# Shaping a nanobody against Pseudomonas ClpP

The target was a Pseudomonas protein annotated as the Clp protease ClpP, and the binder was a 121-residue nanobody.

Target sequence: MNPPGIDFRIRHLKALYEWILSQGESPLLSFSTEYPGVKVPKVNSTREGQLTLDMSNSMVTGLAFNVETSVISLMASFSGTFQSIRIPAQAVLLLYAKESKRGEGFLVELPSPTEVRRRPSLTVVS

Starting nanobody: QVQLVESGGGLVQAGGSLRLSCAASGRISSNGAMGWFRQAPGKEREFVAVVRVIDGRTDYAHSVKGRFTISRDNAKNTVYLQMNSLKPEDTAVYYCAVFQSSGDEPLKEYWGQGTQVTVSS

Structure prediction before any mutation:
């Protein structure tokens, strides 16, 4: 039994991923590399703190959406290496179809004890 | 559950050849990959070669490309590493590995116990 709400994003991501594949398109996943628990190859570090992966079957091995941990896991090749990648669902910024650009964005909140909650969707005073 | 048994290691002169085998027991998922890694004394384990189950695509570490060839026997869940033009720098324990997931299960890594390859000059 999963707690309410904790597995929502991972289940949403899995369903959207499957839908994108059903449309014959490549799923592109963008995520924050600064979010705790993200494991990516060091050679793919970005100066902007995010990374985008092509998640199509031709680009990744062993892709799994783990509902219990809310972690996306896979193996991929990078410049003569073959390494595991771990992406918490809460680190995901975007998942979308490469060609049509259809997909969804997600709010990523870095766990900072000194920050007041700052989300664009939550700054509405109405 | 996957269990892996490597064989074919040994002592060989530089310039020689050796063929490693790895037999996997249990189910190998179509989204998985089988591969070889190695660990030399005093170094971290490093990638050598991998083959994807679904389409047979291969990839190699830069240090072995052109000299080593990975292949898979589709009928037997067995992966091979043909090592040609061996150098003393190839001396290491070679580990077979399988990487896969199933349904909602997390990605699993399965490792053999390793087989020693020693290349004398």

The site centred on the target's Asn57–Leu63 loop and its Ser73–Phe82 segment, with helical Lys14 also involved. The nanobody engaged it through all three binding loops (CDR1, CDR2 and CDR3) and framework residues Phe47 and His62. Numbering is sequential along each chain, not by an antibody scheme. All structures and effects described here were computed predictions, and none was tested experimentally.

Each variant was built on the template, meaning the best design up to that point.

## CDR1 and the target loop

Mutating alanine 33 to serine was predicted to strengthen binding. Alanine had rested against target Thr61, and serine kept that contact while adding a hydrogen bond. The small hydroxyl apparently outweighed the loss of a hydrogen bond from binder Arg52 to the backbone of target Ser58. Ser33 entered the template.

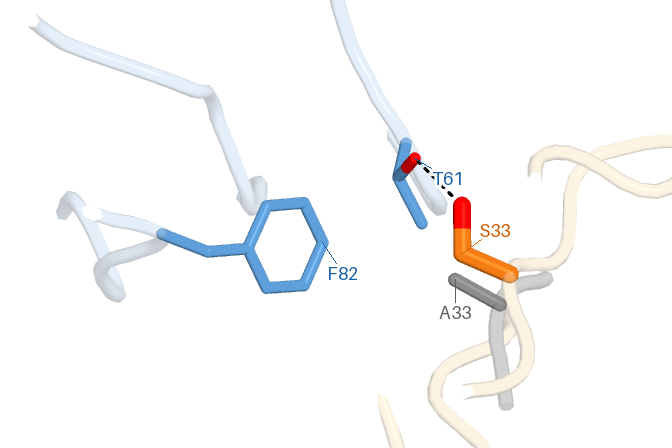
Alanine 33 to serine, with the old side chain gray, the new one orange, and target Thr61 and Phe82 blue. In every panel, a dashed line is a polar contact in that particular model; the text follows the consensus of the predictions, so the two can differ.

## CDR3 and its neighbouring loops

Combining aspartate 59 to glutamate, proline 106 to valine and leucine 107 to tryptophan was predicted to weaken binding greatly. In the template, Asp59 hydrogen-bonded to target Ser77, Pro106 grazed target Ala64 and Asn66, and Leu107 lay against target Gly62, Leu74 and Met75. Tryptophan may have been too bulky, but no reliable complex emerged to show this.

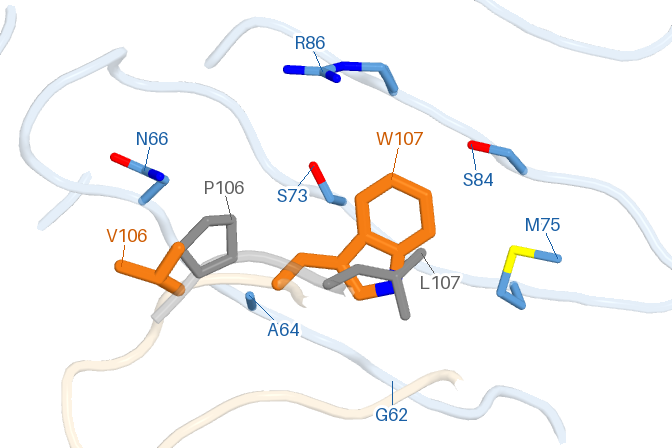
Leucine 107 to tryptophan and proline 106 to valine, near target Gly62, Ala64, Asn66 and Met75.

Aspartate 104 to tyrosine, made alone, was predicted to be strongly deleterious. It removed the charge that formed a salt bridge with target Lys14, and the nanobody could no longer be placed with confidence. This template seemed to depend on that pairing.

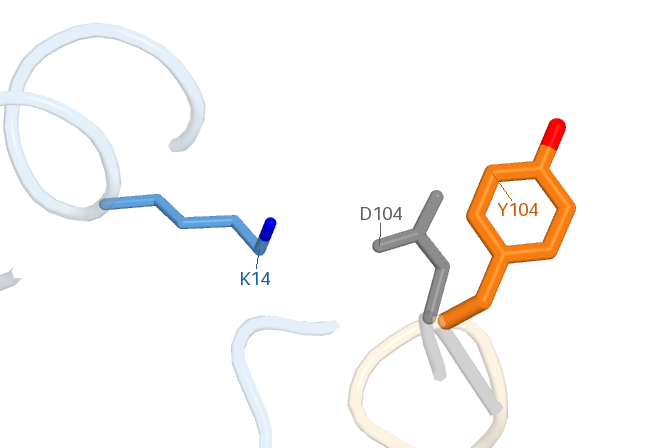
Aspartate 104 to tyrosine, with target Lys14.

A variant carrying asparagine 31 to serine and leucine 107 to methionine was predicted to bind much more weakly, with no well-defined orientation. Binder Asn31 had bonded to target Gly62 backbone to backbone, which serine can also do. Suspicion therefore fell on exchanging branched leucine for flexible methionine, although neither mutation was isolated.

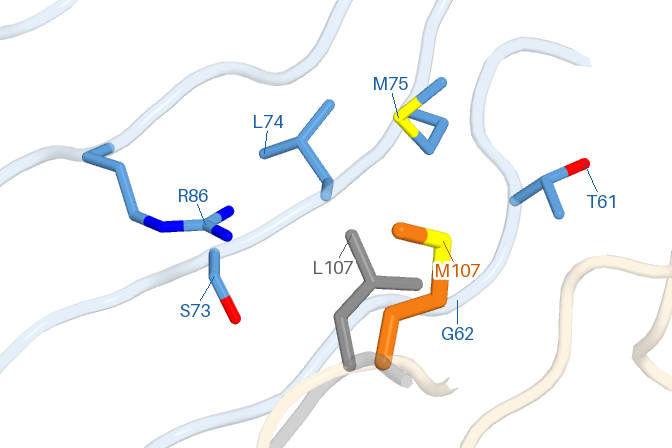
Leucine 107 to methionine, near target Gly62, Leu74 and Met75.

Glycine 32 to serine, phenylalanine 99 to tryptophan and aspartate 104 to arginine were together predicted to weaken binding sharply. Binder Gly32 had only brushed target Thr61, whereas Phe99 sat against target Met75 and Phe82. The new geometry was uncertain, but a larger ring could have crowded that patch, and target Lys14 could have repelled arginine.

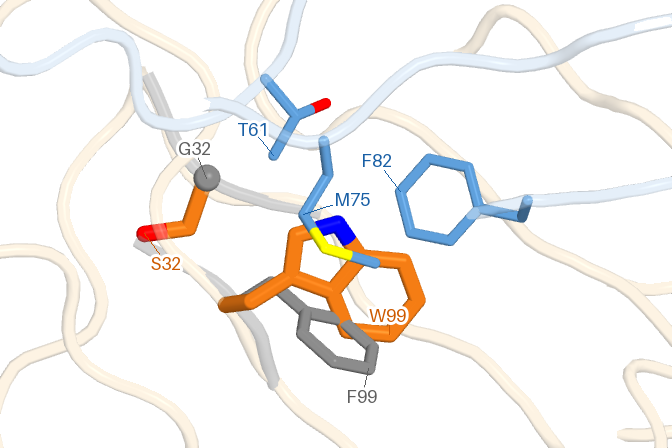
Phenylalanine 99 to tryptophan and glycine 32 to serine, overlaid on the template pose with target Thr61, Met75 and Phe82.

Asparagine 31 to serine, serine 101 to valine and leucine 107 to phenylalanine were predicted to be highly deleterious as a set. Binder Ser101 had hydrogen-bonded to the backbone of target Gly62 and Leu63. Valine offers no hydroxyl, and phenylalanine is larger and flatter than leucine, but without a dependable structure the cause stayed open.

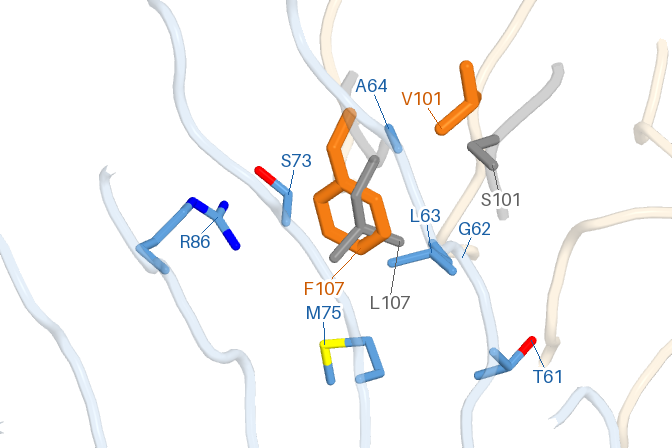
Leucine 107 to phenylalanine and serine 101 to valine, near target Gly62, Leu63 and Met75.

With valine 50 to glutamate, aspartate 104 to glutamine and proline 106 to glutamine, the nanobody was predicted to bind far more weakly and found no convincing position. Binder Val50 had contacted target Phe82, a nonpolar partner probably ill suited to a carboxylate. Gln104 also lacked the charge for the bridge to target Lys14.

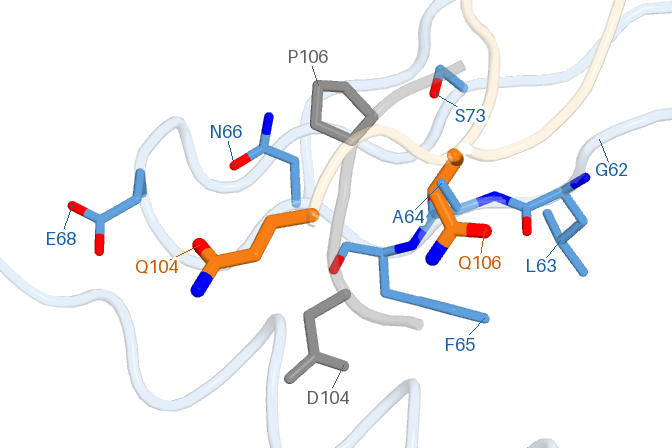
Proline 106 and aspartate 104 to glutamine, overlaid on the template pose with target Ala64, Phe65 and Asn66.

Arginine 52 to serine, aspartate 104 to asparagine and leucine 107 to asparagine were jointly predicted to weaken binding severely. Binder Arg52 had reached the backbone of target Asn57 and Val60. Its hydrogen bonds, the salt bridge and leucine's nonpolar contacts were plausibly all lost, though the complex could not be modelled reliably.

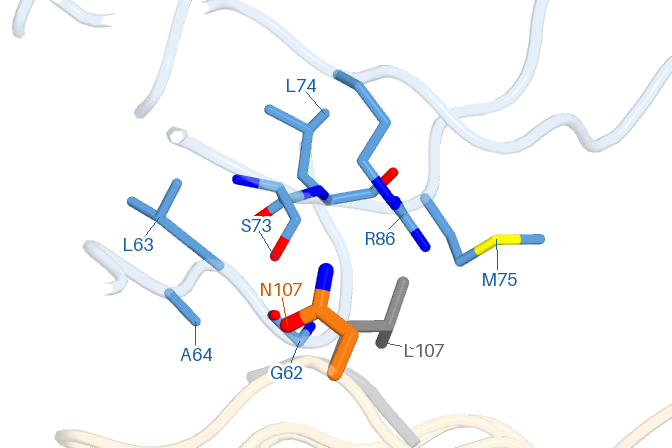
Leucine 107 to asparagine, overlaid on the template pose with target Gly62, Leu74 and Met75.

## Around the middle of CDR3

Glycine 103 to lysine together with proline 106 to glutamate was predicted to be beneficial. Their own contacts did not explain why: position 103 still had no steady partner, and 106 still only grazed target Ala64 and Asn66.

The changes lay nearby. Binder Glu105 took over the salt bridge to target Lys14 from Asp104, and also contacted target Ala64 and hydrogen-bonded to the Phe65 backbone. Binder Ser101 lost its bonds to the target loop. Replacing flexible glycine and rigid proline probably reshaped CDR3. Both mutations joined Ser33 in the template.

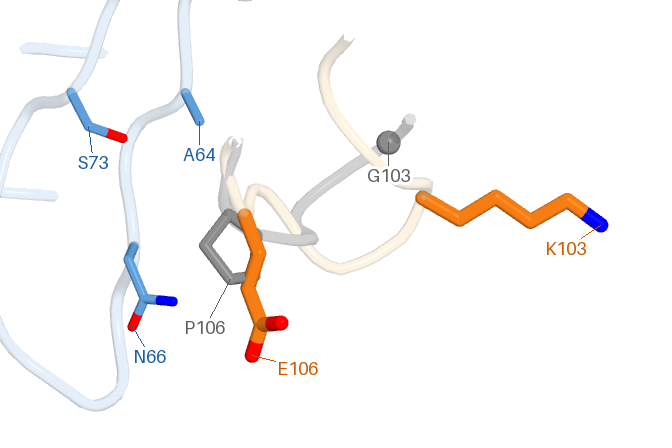
Proline 106 to glutamate and glycine 103 to lysine, with target Ala64, Asn66 and Ser73.

A variant with serine 29 to phenylalanine, arginine 57 to tyrosine and aspartate 104 to tyrosine was predicted to bind more tightly. Binder position 29 had no steady contact before or after, and position 57 traded a hydrogen bond to the target Ser58 backbone for a light touch on Ser77.

Binder Asp104 had by then only skimmed target Asn66. Tyr104 instead nestled against target Tyr17, Glu18, Leu21, Leu63 and Phe65, hydrogen-bonded to target Asn57, and paired its backbone with that of Phe65. This largely nonpolar surface with a polar partner suited an aromatic ring bearing a hydroxyl. Elsewhere, binder Asn31 and Ile54 gained contacts with the target loop and Ser101 regained its bond to target Leu63, while binder Glu105 lost its salt bridge.

Tyr104 was the likeliest contributor, though it was not isolated here. The same mutation had been deleterious earlier, suggesting that it needed the altered CDR3 or its companion mutations. All three were carried forward.

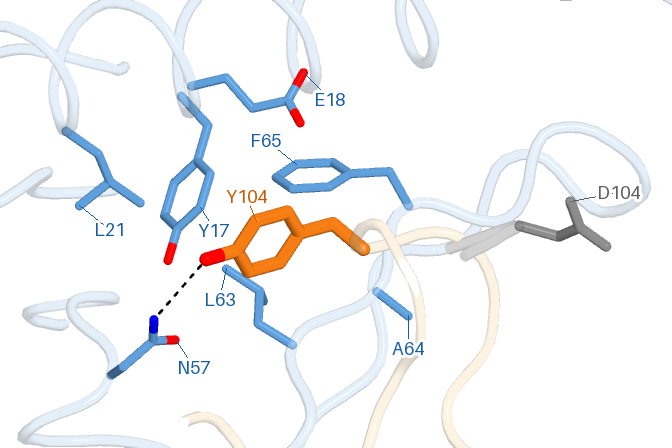
Aspartate 104 to tyrosine, with the old binder overlaid on the new pose near target Tyr17, Glu18, Leu21, Asn57, Leu63 and Phe65.

## Contacts across the target's helix, loop and strands

Arginine 52 to proline, phenylalanine 99 to tyrosine and tyrosine 104 to serine were together predicted to weaken binding greatly, leaving no trustworthy pose. Proline could not replace arginine's hydrogen bond to the target Ser58 backbone, and serine was presumably too small to span the surface that Tyr104 had covered.

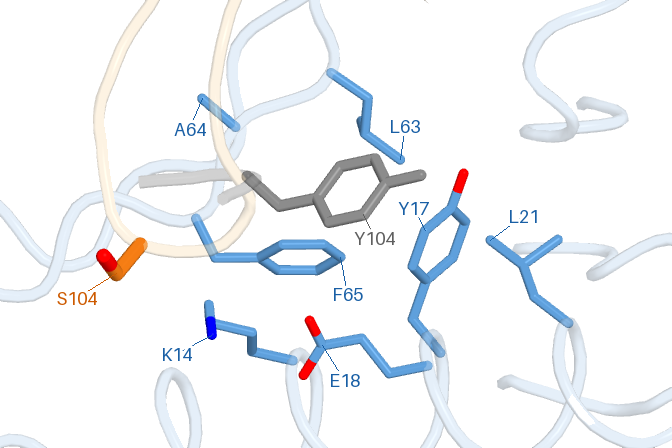
Tyrosine 104 to serine, overlaid on the template pose with target Tyr17, Leu21, Leu63 and Phe65.

Pairing arginine 52 to glutamate with leucine 107 to phenylalanine was predicted to be strongly deleterious. Glutamate cannot donate a hydrogen bond to the target backbone as arginine did, and phenylalanine may have fitted poorly where leucine met target Gly62 and Ser73–Met75. The binding mode was too uncertain to distinguish these explanations.

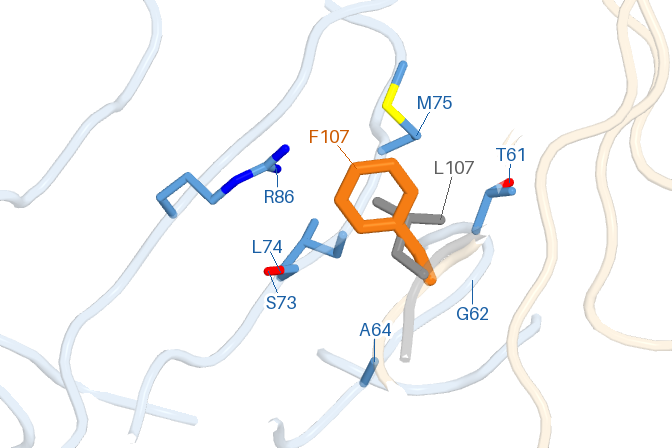
Leucine 107 to phenylalanine, overlaid on the template pose with target Gly62, Ser73, Leu74 and Met75.

Phenylalanine 99 to tyrosine, made alone, was predicted to be about neutral. Either ring lay against target Met75 and Phe82, so the hydroxyl appeared tolerated but unproductive. The template kept phenylalanine.

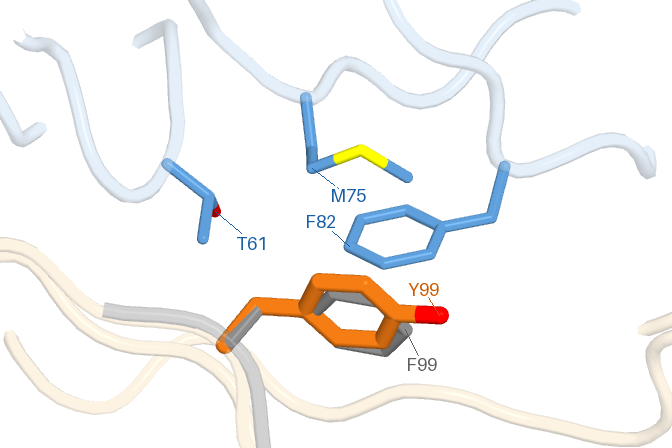
Phenylalanine 99 to tyrosine, with target Thr61, Met75 and Phe82.

Tyrosine 57 to arginine, phenylalanine 99 to aspartate and serine 101 to asparagine gave a variant predicted to bind much more weakly, with no settled placement. Binder Tyr57 had made little contact. Likelier causes were a charge replacing the ring beside target Met75 and Phe82, or a larger residue crowding target Gly62.

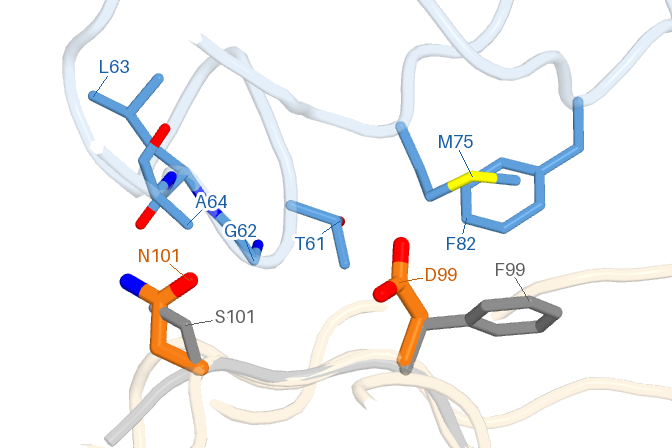
Phenylalanine 99 to aspartate and serine 101 to asparagine, overlaid on the template pose with target Gly62, Leu63, Met75 and Phe82.

Asparagine 31 to serine, isoleucine 54 to threonine and tyrosine 104 to leucine were jointly predicted to weaken binding sharply. Binder Ser31 kept the backbone bond to target Gly62 but lost contact with target Asn57, and binder Thr54 no longer held target Asn57 or Ser58. Leu104 retained the backbone pairing and touched target Tyr17, Glu18 and Leu63, but lost packing against Leu21 and Phe65 and the hydrogen bond to Asn57. A restored salt bridge from binder Glu105 to target Lys14 apparently could not compensate.

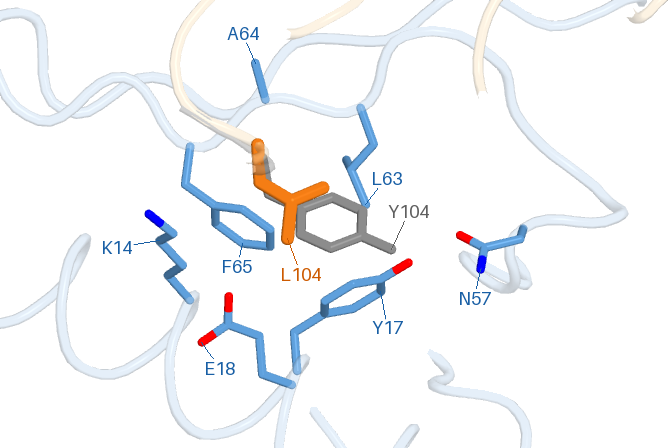
Tyrosine 104 to leucine, with target Tyr17, Glu18, Asn57, Leu63 and Phe65.

The combination of asparagine 31 to glycine, phenylalanine 99 to tyrosine and tyrosine 104 to proline was predicted to be highly deleterious, and yielded no credible complex. Since Tyr99 alone had been neutral, the other mutations were the probable causes. Glycine had no side chain to offer target Asn57, and proline lacked both the aromatic ring and a backbone NH.

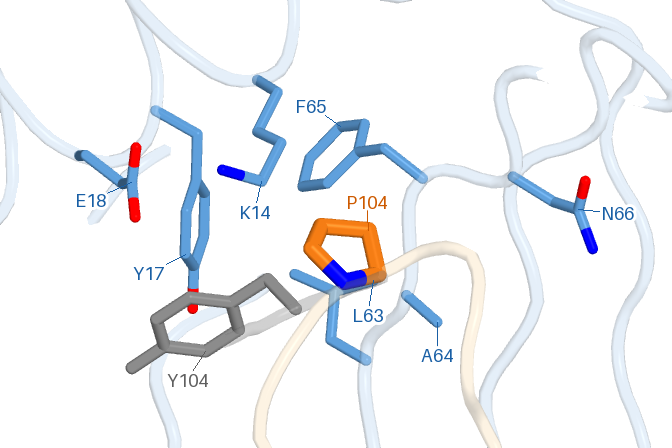
Tyrosine 104 to proline, overlaid on the template pose with target Tyr17, Glu18, Leu63 and Phe65.

## The whole interface

The best design carried Phe29, Ser33, Tyr57, Lys103, Tyr104 and Glu106, and was predicted to bind far more tightly than the starting nanobody. Its confidently modelled interface also showed a hydrogen bond from the binder's Lys103 backbone to target Lys14.

Final nanobody: QVQLVESGGGLVQAGGSLRLSCAASGRIFSNGSMGWFRQAPGKEREFVAVVRVIDGYTDYAHSVKGRFTISRDNAKNTVYLQMNSLKPEDTAVYYCAVFQSSKYEELKEYWGQGTQVTVSS

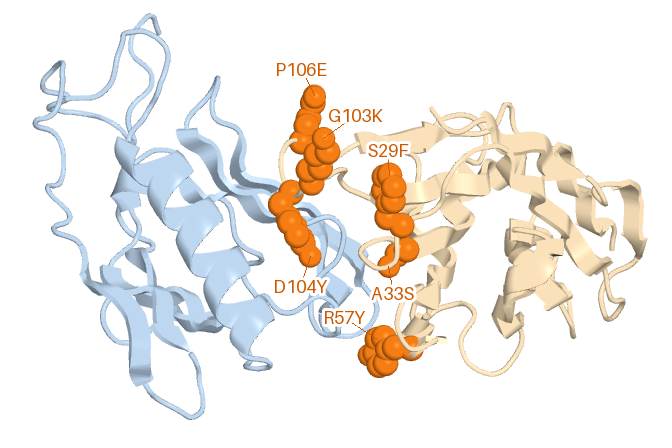
The final complex, with the target pale blue, the binder pale orange and side chains that differ from the start as orange spheres.

The predictions favored three packing anchors on the binder. These were tyrosine at 104 between the target helix and Phe65, leucine at 107 against target Gly62 and Ser73–Met75, and phenylalanine or tyrosine at 99, which joined binder Phe47 and Val50 around target Phe82. Tyr104 was favored only in a design that also carried Lys103, Glu106, Phe29 and Tyr57.

Along the target loop, the favored binder offered small hydroxyl residues at 33 and 101, a long hydrogen-bond donor at 52, and contacts from Asn31 and Ile54. The predictions argued against acidic residues at 50, 52 or 99, shrinking Tyr104, and every replacement tried for Leu107, although these warnings all came from variants with several mutations.